Shaping a nanobody against a Crp/Fnr family regulator

The target is a putative transcriptional regulator of the Crp/Fnr family from Alphaproteobacteria. Its binding site is a patch of strands and neighbouring loops, where exposed hydrophobic side chains lie beside acidic ones.

Target sequence: MSPKQDWTHAFPPLRQLPDEVFAQLRDASLIVELPEGSRIFGPGQAPESFLLLLEGTIRVQQTSESGREIVLYRVQAGESCALTTACLMGYEEYQAEGVAETRIRAVAIPRALFDRLIASSREFRQFVFTAFSRRVTNLFRVIEEVAFERIDVRLAQKLLALAGTKLQVVATHQDLANELGSAREVISRQLNEFARRGWLRIARGTVEITDGPALSRLAHHG

Starting nanobody: QVQLVETGGGLVQTGGSLRLSCKASGRPIVELTVGWFRQAPGKERDFVAKILALVPYATYADSVKGRFTISRDNASNMVYLLMNNLKPEDTAVYYCAAGEGVSDDENGESDFDYWGQGTQVTVSS

Modelled complex:
Amino acid sequence: MSPKQDWTHAFPPLRQLPDEVFAQLRDASLIVELPEGSRIFGPGQAPESFLLLLEGTIRVQQTSESGREIVLYRVQAGESCALTTACLMGYEEYQAEGVAETRIRAVAIPRALFDRLIASSREFRQFVFTAFSRRVTNLFRVIEEVAFERIDVRLAQKLLALAGTKLQVVATHQDLANELGSAREVISRQLNEFARRGWLRIARGTVEITDGPALSRLAHHG
Amino acid sequence: QVQLVETGGGLVQTGGSLRLSCKASGRPIVELTVGWFRQAPGKERDFVAKILALVPYATYADSVKGRFTISRDNASNMVYLLMNNLKPEDTAVYYCAAGEGVSDDENGESDFDYWGQGTQVTVSS
Repeated sequence: MSPKQDWTHAFPPLRQLPDEVFAQLRDASLIVELPEGSRIFGPGQAPESFLLLLEGTIRVQQTSESGREIVLYRVQAGESCALTTACLMGYEEYQAEGVAETRIRAVAIPRALFDRLIASSREFRQFVFTAFSRRVTNLFRVIEEVAFERIDVRLAQKLLALAGTKLQVVATHQDLANELGSAREVISRQLNEFARRGWLRIARGTVEITDGPALSRLAHHG
Repeated sequence: QVQLVETGGGLVQTGGSLRLSCKASGRPIVELTVGWFRQAPGKERDFVAKILALVPYATYADSVKGRFTISRDNASNMVYLLMNNLKPEDTAVYYCAAGEGVSDDENGESDFDYWGQGTQVTVSS
């Protein structure tokens, strides 16, 4: 571990690994730092490492044949990338791209070590599979939302998620359309309707939530 | 330890292309940040490009962006520098270098621990 930080505190299950396994991870893994906008991986590339995100956000996305970008999911600090796990385990090339949405720091576990530990350490396997299973479950939730929920409900949910503790979302209408797998015009119409109701205010490149309770009631009750 | 051997240098006309190769031995090349530097006669050795260890992220000197592409082939333990649209000012001895750094900066000679012997690239008018 070149910066010599104990990065394992960001990943509590790894602290339960046998000492010799933990030492292998510490000694062979590198901490990678990349600026906002960096493409971490993309279509046609094979994964070279298993990434554990320490800081920042990675957006995993795919571009349709029409050129429309669809956000599949985000990797947050404390998480690993499910697509990378799938490609490592299946010996597959990526079919989507990962882009640094912020500056990131990540632990890169070399592929050779990943392969060895998957084969030899039950604890490491459980860590990887638990993280992967959690992501798969979340993706099923997204599929259910796309298949069954109205676009107004989905937009309300996305706005609340992106705003976090702030009352402001920094995103264009196209950005929001990409998040929801929808057309920009549909999203613009819906945002304007929310604004007409007094639930939000639209400005260039931003959306400010002005009636959080109303937006939340739609997001949770349909 | 790590040994690096460059090949692929030569004489090429302005506007032409060359591909330099760097073969690593001693360690898997994917575990090293590998870069290219060049030194023109009477000049300091300048950063050209690098590809980071363990992620397929590359960075380039401004003077070569859009013309040069660095890539890694892990099966052959090789790093390549594809140089397109070559200009006379690209004439230099090109060196492959490797180190442990894994950030988008750290592009100085002191950030790299292992060096090849160099290969000459000459771009004629």

Residues are numbered sequentially along each chain, without an antibody numbering scheme. All structures and outcomes are computed, and none has experimental confirmation. Each step mutates the nanobody and compares it with the working design, the best one so far.

The first step combines L54Q and S103K. In CDR2, Leu54 rests against target Leu30, Ala108 and Pro110 and makes a backbone hydrogen bond with target Ser49, while Ser103 in CDR3 grazes target Glu33. The pair is predicted to fall far short of the working design and is dropped. No reliable binding arrangement emerges, perhaps because a polar amide suits the hydrophobic patch poorly.

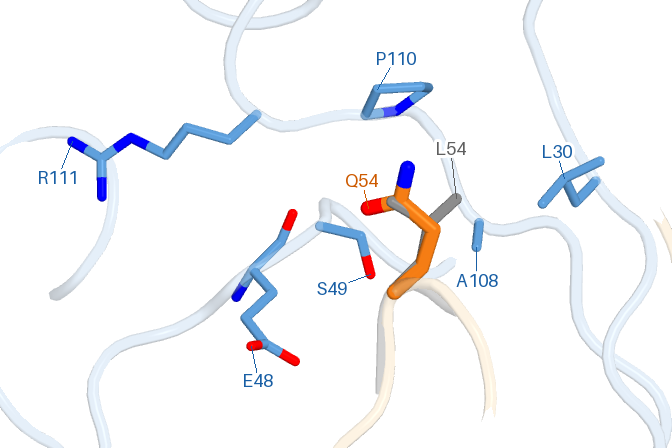
L54Q near target Leu30, Ala108 and Pro110, with the old side chain gray, the new one orange and target residues blue. Only one of the repeated predictions is pictured each time, with dashes for its possible hydrogen bonds; a bond that most other predictions lack is treated as absent in the text.

Next come E31T and V55S. Glu31 in CDR1 brushes target Leu30 and Pro110, and Val55 in CDR2 lies against target Val32. The variant shows greatly reduced predicted binding and is set aside. Its placement is uncertain, but serine plausibly offers too little nonpolar surface to cover Val32.

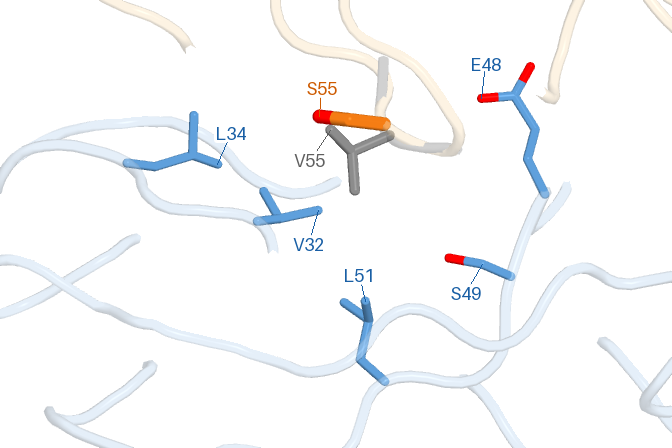
V55S, overlaid on the earlier design's pose, near target Val32, Leu34 and Leu51.

The third step pairs L54I, at the Leu30 patch, with Y57Q, which replaces a CDR2 ring lying on target Leu34 and Ser38. Following these mutations, modelled binding is severely impaired, and both are discarded. The complex has no dependable geometry. Isoleucine branches closer to the backbone than leucine, and glutamine lacks a broad aromatic face, so either could spoil the fit.

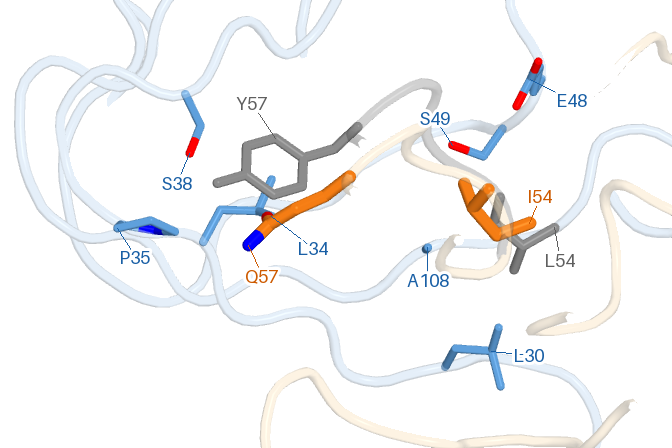
L54I and Y57Q with target Leu30, Leu34, Ser38 and Ala108.

L54H is then combined with P56M. Leu54 covers its hydrophobic patch, and Pro56 in CDR2 meets target Ile40 and Gln45. The set is predicted to underperform the working design by a wide margin and is rejected. Again the nanobody finds no convincing position. All three replacements of Leu54 fare badly, suggesting a need for leucine's shape and hydrophobicity, although each comes with a second mutation.

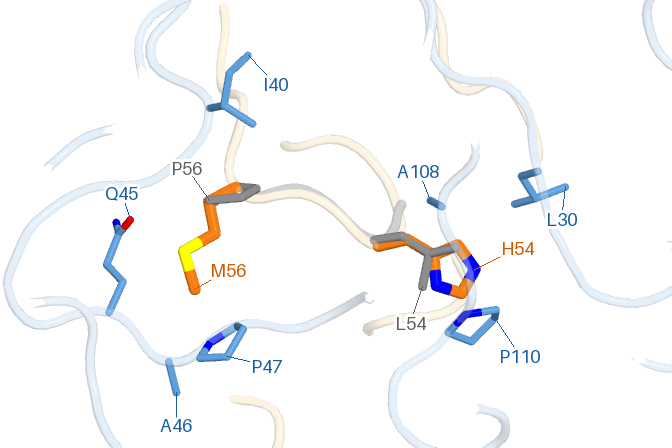
P56M and L54H with target Leu30, Ile40, Gln45 and Pro110.

The fifth step makes E100R and D104N in CDR3. Glu100 has no lasting contact, and Asp104 rests on target Pro35. The variant shows improved predicted binding and becomes the working design. Arg100 hydrogen bonds to the backbone of target Asp27 and lies along Leu30, while Asn104 only skims target Glu33 and Pro35. Nanobody Tyr57 gains contact with Pro35, and Pro56 loses target Gln45. Arginine is the likelier contributor, since its long chain can cover a leucine while its tip donates a hydrogen bond.

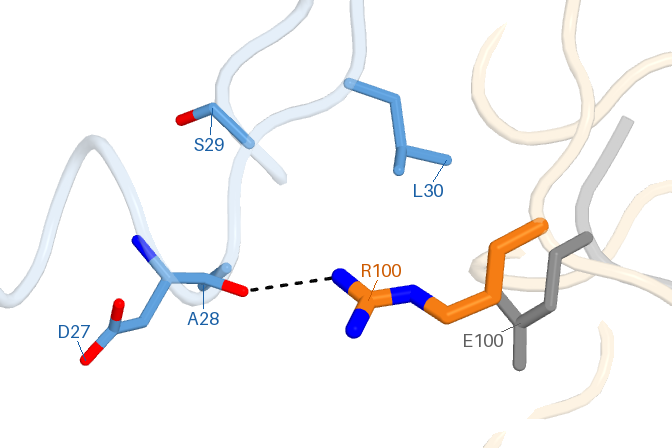
E100R beside target Asp27, Ala28, Ser29 and Leu30.

V102S and N104D follow, also in CDR3. Val102 initially touched target Leu30, Val32 and Glu33 but now has no stable contact, and Asn104 touches only lightly. With these mutations, the complex shows improved modelled binding, and both are kept. Ser102 sits against target Val32, and both new residues form backbone-to-backbone hydrogen bonds with target Glu33. The restored Asp104 also rests on target Pro35 and forms a salt bridge with target Arg103. Nanobody Val55 and Pro56 regain their contacts with Val32 and Gln45, though Asp105 comes near the like charge of Glu33. A smaller residue at 102 may let the loop settle against the target strand.

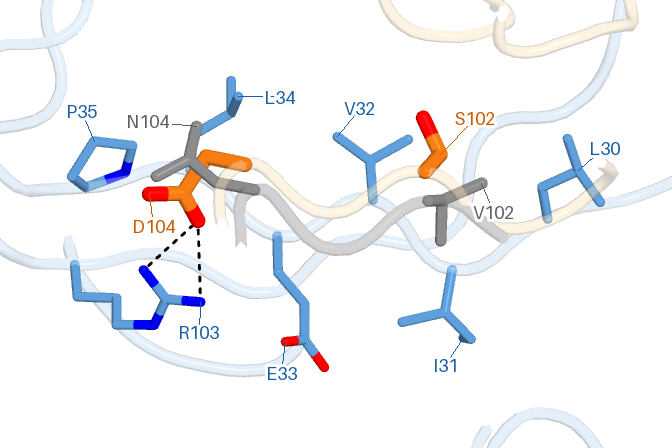
N104D and V102S with target Val32, Glu33, Pro35 and Arg103.

The seventh step introduces A53G and V55Y in CDR2. Ala53 grazes target Leu30 and Val32, and Val55 lies against Val32. The pair is predicted to do far worse than the working design and is dropped. No trustworthy arrangement is found. Tyrosine may be too bulky here, and glycine may loosen the loop.

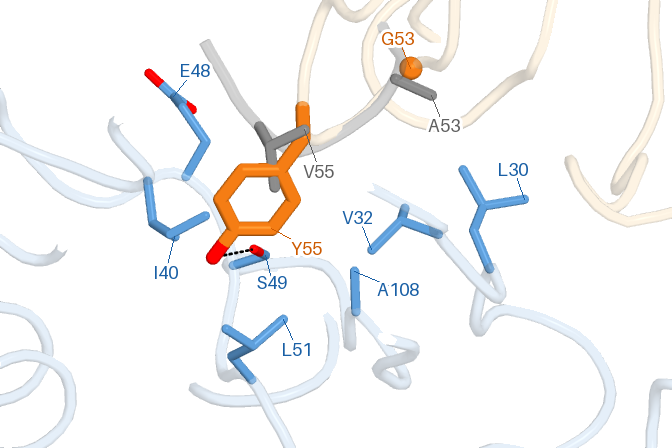
V55Y and A53G near target Leu30, Val32, Ile40 and Leu51.

V30T and D104T come next. Val30 in CDR1 touches target Glu48, while Asp104 engages target Glu33, Pro35 and Arg103. The variant shows reduced predicted binding and is not kept. Thr30 gains a hydrogen bond to Glu48, but Thr104 merely brushes the target. Nanobody Asp105 moves away from Glu33 and loses its own salt bridge with Arg103. Losing both charge pairs and a backbone bond probably outweighs the gain.

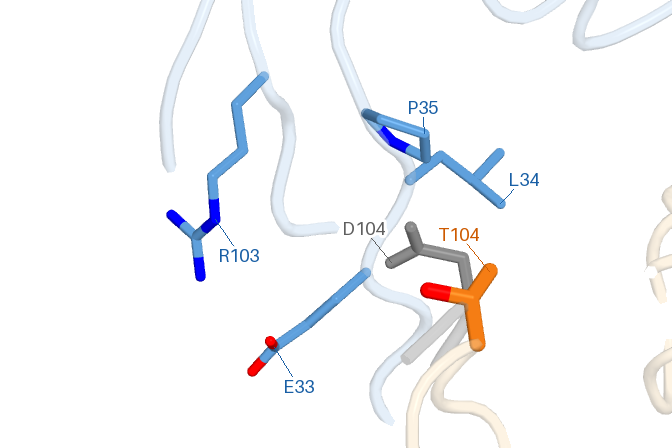
D104T beside target Glu33, Leu34, Pro35 and Arg103.

The ninth step combines T33S and S102V. Thr33 in CDR1 has no regular target contact, whereas Ser102 meets target Val32 and the Glu33 backbone. After these mutations, modelled binding is impaired, and the working design stands. Neither new residue holds a contact, nanobody Val55 leaves Val32, and Asp105 parts from target Glu33 and Arg103. This roughly reverses the sixth step, consistent with branched valine hindering the loop's approach.

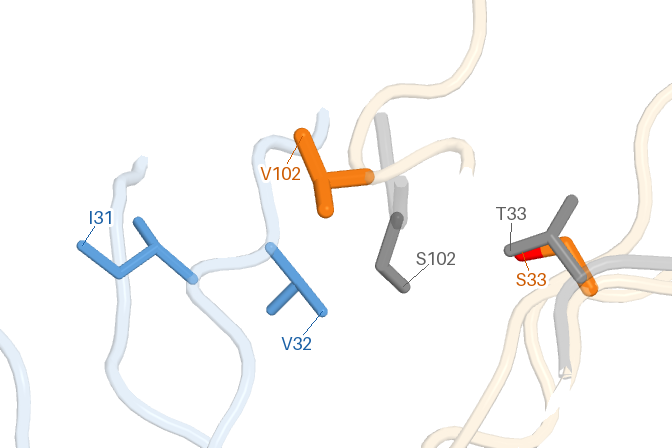
S102V and T33S, shown with target Ile31 and Val32.

A53I and S102Q then alter two small residues, Ala53 at the edge of target Leu30 and Val32, and Ser102 against the target strand. The set is predicted to underperform greatly and is discarded. Ile53 meets Leu30, and nanobody Leu52 reaches target Leu34. Gln102 spreads over Leu30, Ile31 and Val32, keeping the Glu33 bond and adding one to the Ile31 backbone. However, nanobody Val55, Tyr57 and Asp104 lose their respective contacts with Val32, Pro35 and Arg103. The added bulk seems to win local contacts by displacing others.

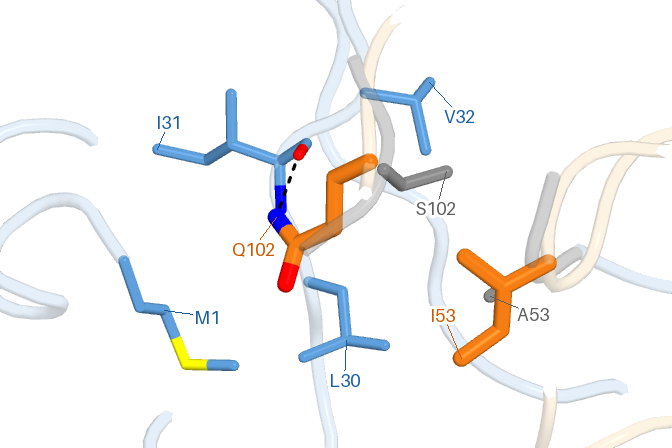
S102Q and A53I with target Leu30, Ile31 and Val32.

The eleventh step makes P56H and S102A. Pro56 touches target Gln45, and Ser102 contacts target Val32 and Glu33. The variant shows improved predicted binding and is carried forward. His56 keeps Gln45, reaches target Glu48 and hydrogen bonds to the backbone of target Ala46. Ala102 retains the serine's contacts and adds target Leu30, which nanobody Arg100 also covers. Both mutations may help, as histidine offers a hydrogen bond donor that proline lacks and alanine is small and nonpolar.

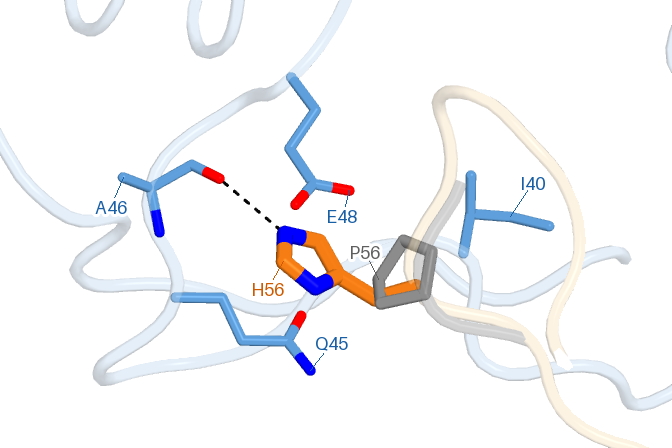
P56H beside target Ile40, Gln45, Ala46 and Glu48.

V30L and R100V follow. Val30 touches target Glu48, and Arg100 spans target Leu30 and the Asp27 backbone. With this pair, the complex shows impaired modelled binding, so neither is retained. The new leucine still touches Glu48, and nanobody Asp104 gains target Leu34, but Val100 hardly reaches the target's Leu30. Valine's short side chain and the missing hydrogen bond are the likely cause.

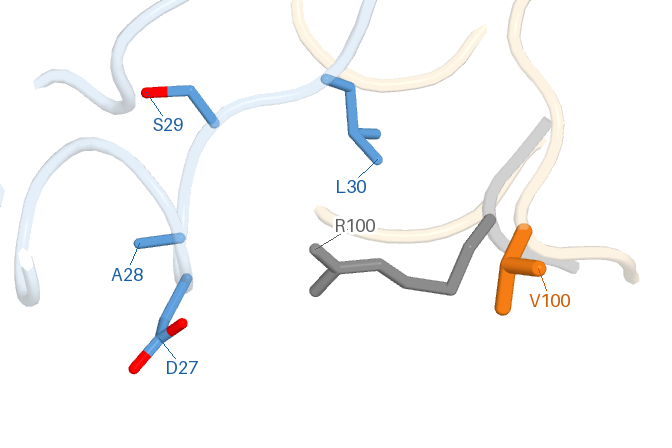
R100V beside target Asp27, Ala28, Ser29 and Leu30.

H56P and R100E restore two starting residues. His56 engages target Gln45, Ala46 and Glu48, while Arg100 engages target Asp27 and Leu30. The pair is predicted to underperform the working design and is rejected. Pro56 keeps only Gln45, and Glu100 just grazes Leu30. Both hydrogen bonds to the target backbone vanish, which probably explains the decline, though their shares cannot be separated.

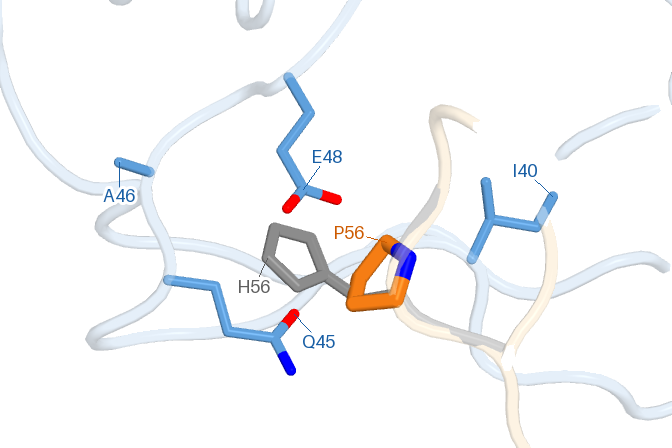
H56P beside target Ile40, Gln45, Ala46 and Glu48.

The fourteenth step combines A102W and S103N. Ala102 fits against target Leu30 and Val32 and bonds to the Glu33 backbone, while Ser103 touches and hydrogen bonds to Glu33. The variant shows sharply reduced predicted binding and is dropped. Trp102 keeps the backbone bond but trades Leu30 and Val32 for target Ile31, and Asn103 touches Glu33 without a hydrogen bond. Nanobody Arg100 and Val55 lose their holds as well, suggesting that the large ring wedges the surfaces apart.

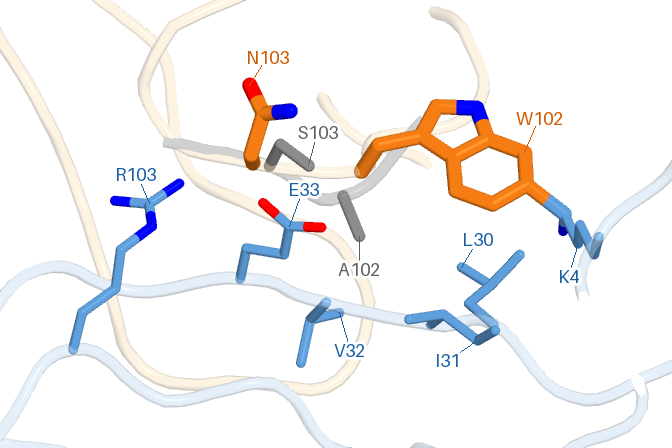
A102W and S103N with target Leu30, Ile31, Val32 and Glu33.

The best design comes from the eleventh step and differs from the start by P56H, E100R and V102A. It is predicted to bind far better than the starting nanobody, with a confidently modelled interface.

Final nanobody: QVQLVETGGGLVQTGGSLRLSCKASGRPIVELTVGWFRQAPGKERDFVAKILALVHYATYADSVKGRFTISRDNASNMVYLLMNNLKPEDTAVYYCAAGRGASDDENGESDFDYWGQGTQVTVSS

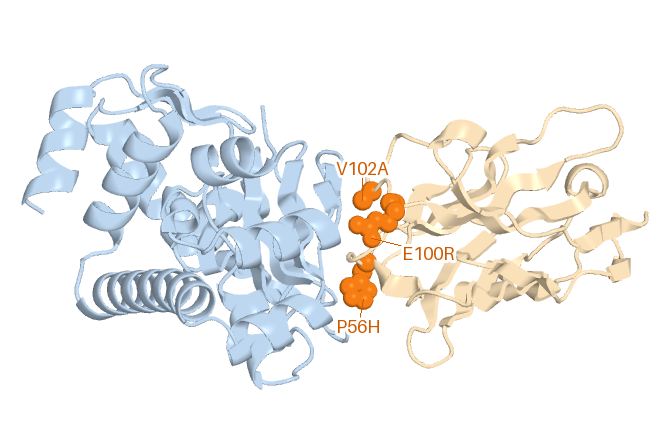
The whole final complex, with the target pale blue, the nanobody pale orange and the side chains that differ from the start as orange spheres.

Although every mutation was tested in a pair, the predictions favor a consistent pattern. In CDR2, they favor Leu54 and compact Val55 over the target's hydrophobic strands, a hydrogen bond donor such as His56 near target Ala46, and aromatic Tyr57 over target Leu34 and Pro35. Framework Arg72 and Asn74 supply polar partners for target Glu48. In CDR3, they favor long, basic Arg100 reaching target Asp27, a small residue at 102 with Ser103 beside target Glu33, and acidic Asp104 and Asp105 facing target Arg103. They argue against replacing Leu54 or Val55, removing the charge at 100 or 104, and adding bulk at 53 or 102, even when it creates new contacts.